# Reshaping a nanobody interface on a YdhG-like protein

A tryptophan on a loop is the most distinctive residue of this site, which also offers several strand tyrosines and a loop carrying a lysine beside a methionine. The target is a YdhG-like domain-containing protein, and the binder is a nanobody.

Target sequence: MPGWKRQIGQRIDAIVTRVCPDVQKAVKWNTPLYGKEDGRFFAMYCYRNYVQLTFLRGTSLTPVPPVSSKMEGTRYVHIRENDVLDEALIADWIVQASRLPGVKL

Starting nanobody: EVQLVESGGGLVQPGGSLRLSCAASGFPFILYFMSWVRQAPGKGLEWIGRIDMFGKTNYNPSLQSLVTISRDNSKNTLYLQMNSLRAEDTATYYCAREALTPEEEGDYWGQGTTVTVSS

Backbone model:
């Protein structure tokens, strides 16, 4: 994982751990999955040009994350090398997502 | 980078069975719909079916008794099981990752694997 993407990934993981201390983490084939007892609510993936945050029930979050998906309910955030990371907004999204029904993955 | 590599094609006798594999990398496979499509020589594309992230399948009604799509998320691998093969099943078989976001600019296709059904 390239340096700037690794740093973003570490920052996001730290946020998840801070706001969801009981979170269940798994890395399934280079995809960090974050969940709880009833399923997953959040994932990350490093593409060549951006880090993708996946909110499996993203359409139920306020505000709705910006990137649409053909997968019903799902929304994404794409973080690029020079983006200013809004950690407070990301933390709030993660808290909201963690309170929604999980997705069995 | 996204990669889809089909394998398992070859020569098979009529009435035979064959399982094709599609090895995926460069994307979060567990979070995508995957599909199989085929193209017989000189013909158009024919959709075979799709499998969602939970393992639920939808098939082309004309093929549904002959094919089974499965996925092994632990191996990032998509499968197509074909039974009772006929000469008309001779084709190049492609796996595809269905696009989910606008930045993906459409479905991503593998290079294909060729199945020849002949005596």

Numbering runs sequentially along each chain, without an antibody scheme. All structures and binding outcomes here are computational estimates, and none has been measured.

At the start, the nanobody's CDR1 meets target T31, Y45 and Y47, and CDR2 covers target M71, V103 and L105. CDR3 reaches target residues including K70, Y76 and H78, while the framework touches the target's tryptophan, W29.

## Variant 1: P to F at position 28

Here's my read on P to F at position 28: probably a loss in predicted affinity. The CDR1 proline nestles against target T31, Y45 and Y47, but with phenylalanine the nanobody cannot be placed reliably. Proline's compact shape or its rigid backbone may be what this spot needs.

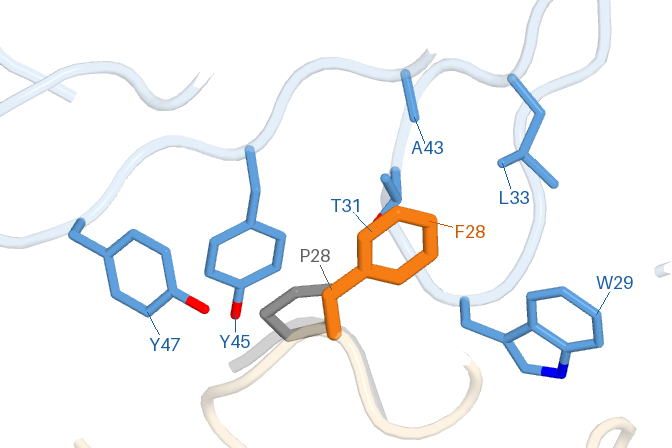
P to F at position 28 near target T31, Y45 and Y47, with the old side chain gray, the new one orange and target residues blue. Only one of the repeated predictions is pictured each time, with dashes for its possible hydrogen bonds; a bond that most other predictions lack is treated as absent in the text.

## Variant 2: L to D at position 31

Once L to D at position 31 is introduced, the nanobody is predicted to bind more weakly. L31 in CDR1 only grazes target A43, T54, L56, M71 and L105, yet the variant has no dependable pose. That patch is mostly nonpolar, so burying a carboxylate there is likely costly.

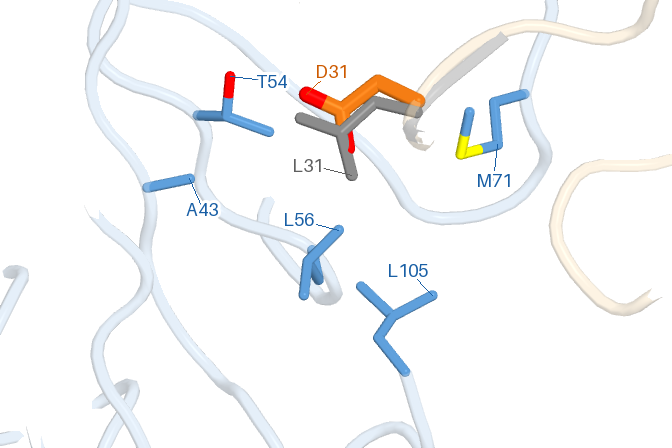
L to D at position 31, overlaid on the earlier design's pose, near target A43, T54 and L56.

## Variant 3: L to E at position 100, E to D at position 103

Per the model, L to E at position 100 with E to D at position 103 probably lowers affinity. In CDR3, L100 lies against target K70 and M71 and shares a backbone hydrogen bond with that lysine. Binder E103 hydrogen-bonds to target H78 and forms a salt bridge with target R80. No convincing complex emerges for the variant, and the pair cannot separate lost nonpolar packing from a shortened acid.

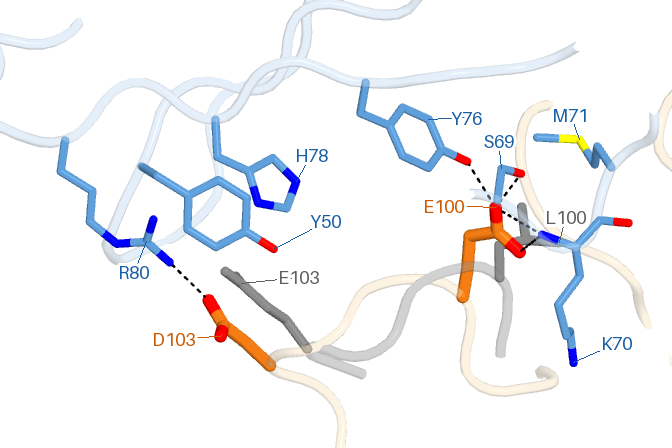
L to E at position 100 and E to D at position 103, near target K70, M71, H78 and R80.

## Variant 4: P to F at position 28, P to Y at position 102

Relative to the running best, P to F at position 28 with P to Y at position 102 is expected to bind worse. Binder P28 rests on target T31, Y45 and Y47, while P102 in CDR3 just brushes target S68. The pose becomes uncertain, as it does with F28 alone, so this says little about the tyrosine.

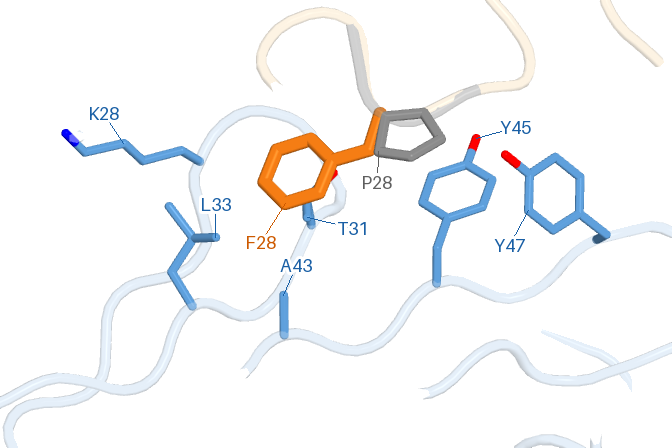
P to F at position 28, overlaid on the earlier design's pose, near target T31, Y45 and Y47.

## Variant 5: F to I at position 33

After F to I at position 33, the predicted affinity is higher. The CDR1 phenylalanine has no consistent target contact, whereas isoleucine packs against target K70 and M71. Binder E98 also gains a salt bridge to that lysine, although binder R50 now brings a like charge close to it. The smaller side chain may let the target loop settle closer. This variant becomes the running best.

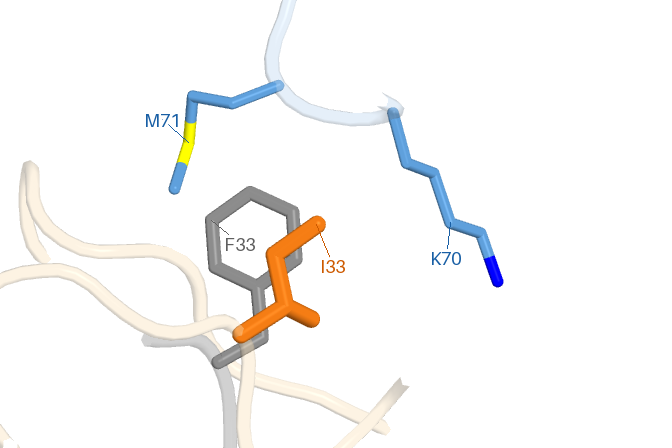
F to I at position 33, beside target K70 and M71.

## Variant 6: I to W at position 33

My read on I to W at position 33 is a probable loss in computed affinity. Tryptophan still touches target M71 but gives up target K70. Binder M53 also loses target L56, though binder F27 gains a backbone hydrogen bond to target Y45. With both aromatics trailing isoleucine, a large ring seems a poor fit, and I33 stays.

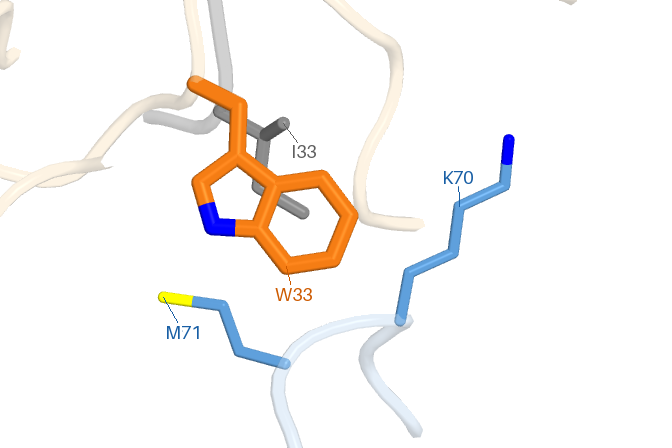
I to W at position 33, beside target K70 and M71.

## Variant 7: P to L at position 28

With P to L at position 28, the nanobody becomes a weaker binder in the model. Leucine keeps target T31 but trades target Y45 and Y47 for target K28 and L33, and framework N76 stops packing against target W29. Being nonpolar is apparently not enough to replace this proline.

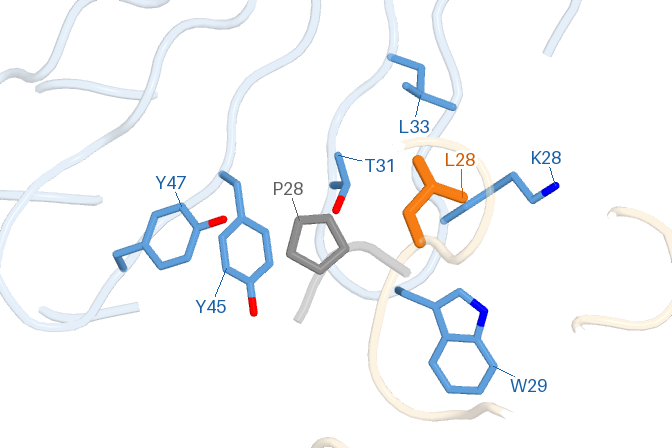
P to L at position 28, among target K28, T31, L33, Y45 and Y47.

## Variant 8: I to W at position 30

Per the model, I to W at position 30 probably does not alter affinity. The CDR1 isoleucine leans on target L105. Tryptophan keeps that contact, adds target W29, T31, L33 and A43, and hydrogen-bonds to the threonine. Binder D52 and N73 pick up target M71 and W29 respectively, while binder P28 loses target T31. The contacts don't explain why this broader footprint brings no gain, and I30 is retained.

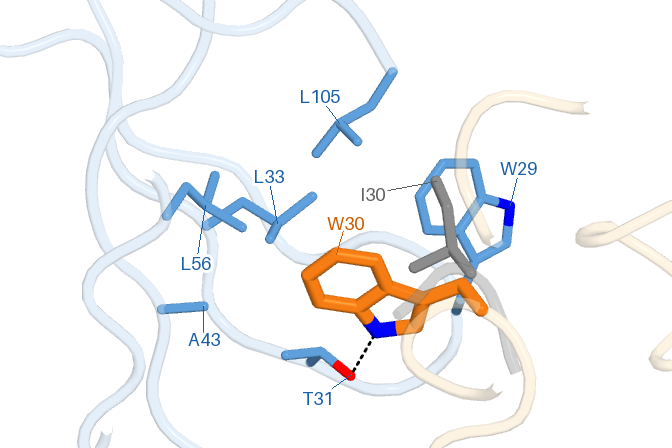
I to W at position 30, among target W29, T31, L33, A43 and L105.

## Variant 9: F to Y at position 54

Relative to the running best, F to Y at position 54 is predicted to bind better. Either CDR2 ring lies against target M71 and V103, while binder D52 gains contact with that methionine and binder L100 loses it. The hydroxyl may suit a partly exposed position, but no new hydrogen bond accounts for the result. Y54 is carried forward with I33.

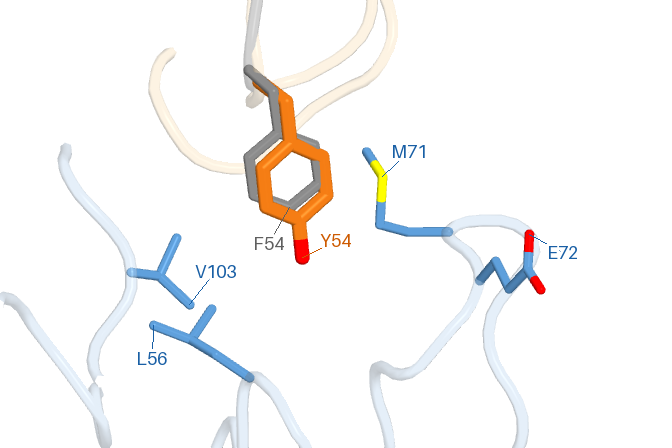
F to Y at position 54, near target M71, E72 and V103.

## Variant 10: R to Q at position 50

After R to Q at position 50, the modelled affinity is lower. The CDR2 arginine sits near the positive charge of target K70, and glutamine makes no lasting target contact. Removing repulsion would normally help, so the contacts don't explain this. Arginine might support the nanobody's own loops, and it stays.

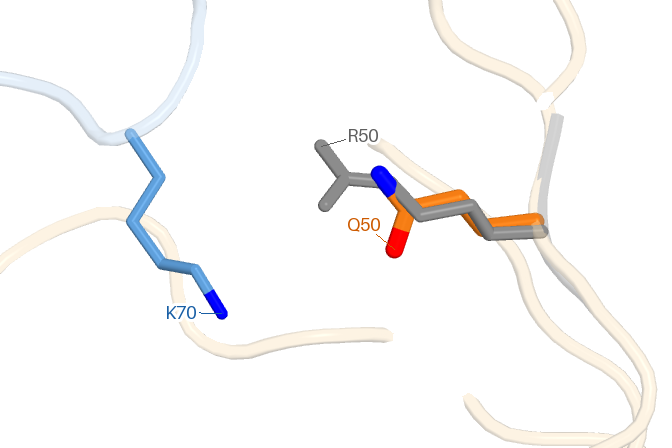
R to Q at position 50, near target K70.

## Variant 11: L to G at position 31

Here's my read on L to G at position 31: probably a large loss in predicted affinity. Leucine lightly touches target T31, A43, T54, L56, M71 and L105, and with glycine no trustworthy binding arrangement remains. Deleting the side chain probably leaves a gap and loosens CDR1.

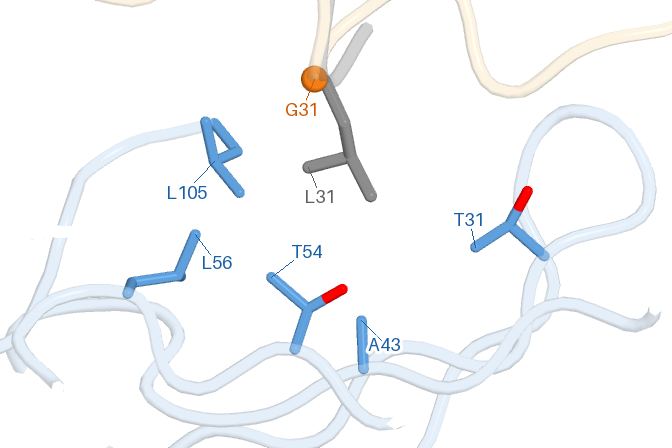
L to G at position 31, facing target T31, A43, T54, L56 and L105.

## Variant 12: M to F at position 53, E to H at position 103

Once M to F at position 53 and E to H at position 103 are introduced, the nanobody is predicted to bind more tightly. F53 keeps methionine's contacts with target L56 and M71, and H103 rests on target H78 as glutamate does in the running best. Binder Y54 additionally reaches target L105. A rigid ring may firm up this nonpolar cluster, but neither mutation can take the credit alone. Both join the running best.

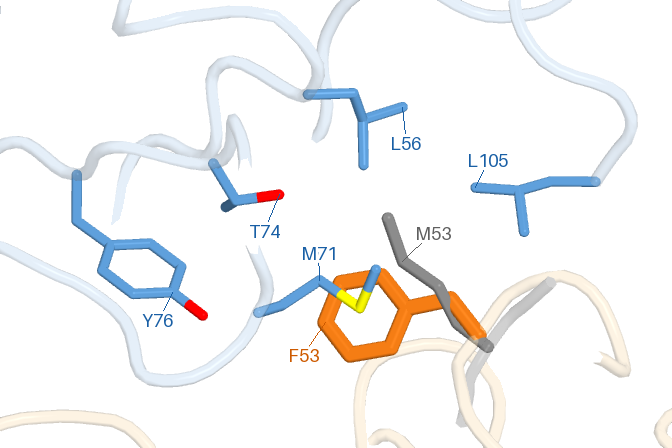
M to F at position 53, near target L56, M71 and L105.

## Variant 13: L to F at position 31

Per the model, L to F at position 31 probably lowers affinity sharply. Leucine's glancing contacts with target T31, A43, T54, L56 and L105 give way to an unresolved pose. Since aspartate, glycine and phenylalanine all do worse, I infer a space suited to a medium-sized aliphatic side chain.

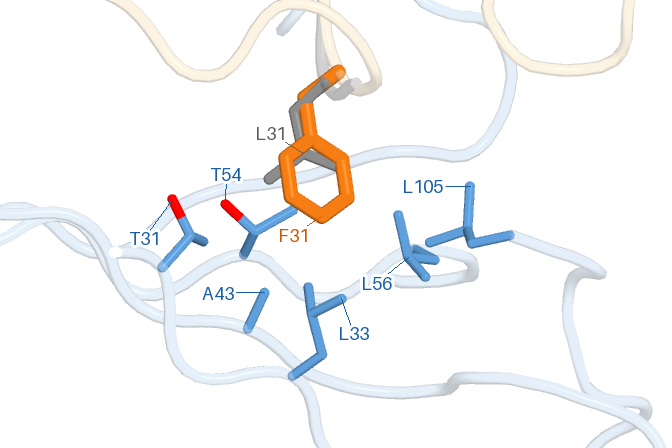
L to F at position 31, facing target A43, T54, L56 and L105.

## Variant 14: Y to F at position 54

Relative to the running best, Y to F at position 54 is expected to bind worse. Phenylalanine holds on to target M71 and V103 but loses target L105. This reversal isolates the hydroxyl and supports tyrosine in a second background, perhaps because it helps position the ring.

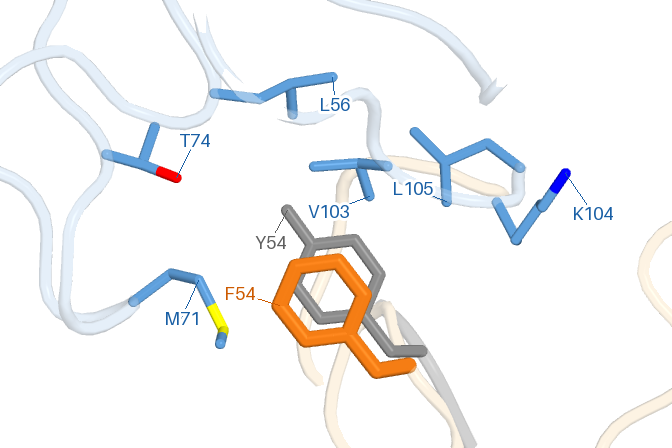
Y to F at position 54, near target M71, V103 and L105.

## Variant 15: H to Q at position 103

After H to Q at position 103, the computed affinity is higher. Glutamine preserves the contact with target H78 and adds target Y50. A flexible, neutral amide may fit against these two rings more easily than histidine does. Q103 enters the running best.

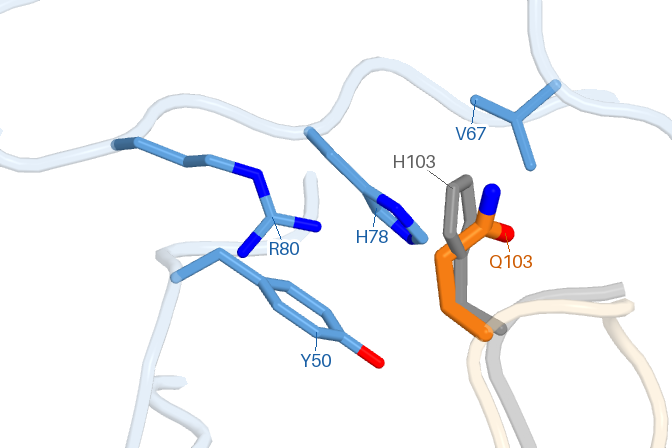
H to Q at position 103, near target Y50, H78 and R80.

## Variant 16: Y to F at position 54, T to D at position 101

My read on Y to F at position 54 with T to D at position 101 is a steep drop in predicted affinity. F54 again loses target L105. In CDR3, T101 sits against target V67 and Y76, whereas aspartate merely skims target V67, S68 and H78. Binder Q103 loses target H78 to binder E104, which also forms a salt bridge with target R80. The drop exceeds that of F54 alone, suggesting that a charge fits poorly in threonine's place.

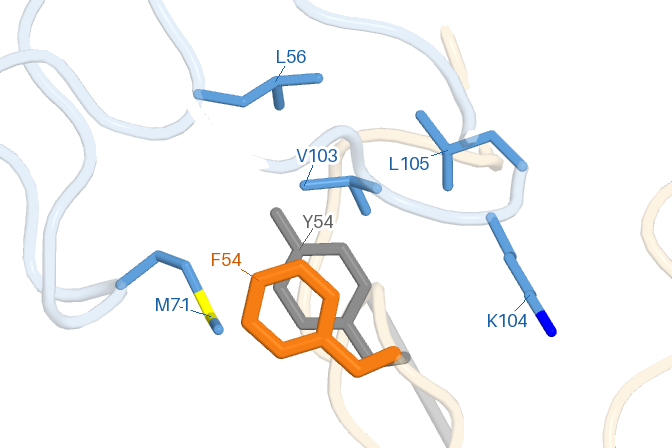
Y to F at position 54, with target L56, M71, V103 and L105.

## Variant 17: D to E at position 52, E to D at position 104

Once D to E at position 52 and E to D at position 104 are introduced, the modelled binding is much weaker. D52 in CDR2 contacts target M71, but glutamate finds no stable partner. In CDR3, E104 grazes target Y47 and Y50, and aspartate only the former.

Binder Y54 loses target M71 and L105, and binder N76 loses its hydrogen bond to target W29. New contacts from binder L31, F53 and S74 to target T54, L105 and W29, respectively, do not compensate. I suspect the longer acid disturbs CDR2, though neither mutation is tested alone.

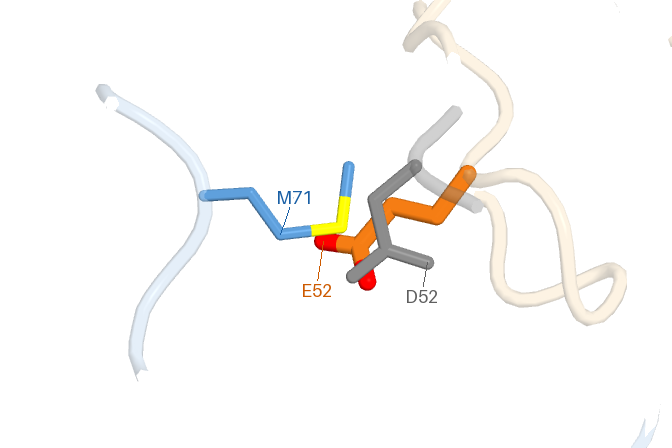
D to E at position 52, beside target M71.

## What this target wants

The overall best is variant 15, predicted to bind far better than the start. It carries F to I at position 33, M to F at position 53, F to Y at position 54 and E to Q at position 103.

Final nanobody: EVQLVESGGGLVQPGGSLRLSCAASGFPFILYIMSWVRQAPGKGLEWIGRIDFYGKTNYNPSLQSLVTISRDNSKNTLYLQMNSLRAEDTATYYCAREALTPQEEGDYWGQGTTVTVSS

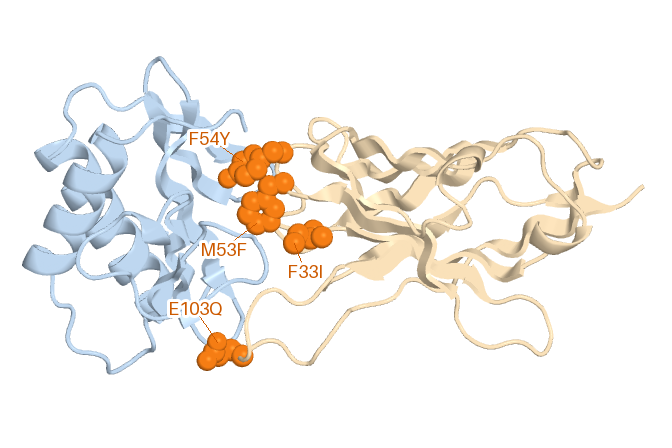
The final complex, with the target pale blue, the binder pale orange and side chains that differ from the start as orange spheres.

The predictions favor a binder that surrounds target K70 and M71, with isoleucine at position 33, a salt bridge from E98 and a backbone hydrogen bond from L100. In CDR2 they favor keeping R50 and placing tyrosine at 54 against target M71, V103 and L105. Binder D52 and F53 belong to that cluster, though their support comes from paired mutations.

In CDR1, the predictions prefer proline at 28 against target T31 and Y45, and leucine at 31 despite its light contacts. In CDR3, they prefer threonine at 101 against target V67 and Y76, and glutamine at 103 against target Y50 and H78.

They disfavor large rings at binder positions 28, 31 and 33, leucine at 28, and glycine or aspartate at 31. More tentatively, they argue against new acids at 100 and 101, and against assuming that swapping aspartate and glutamate is harmless.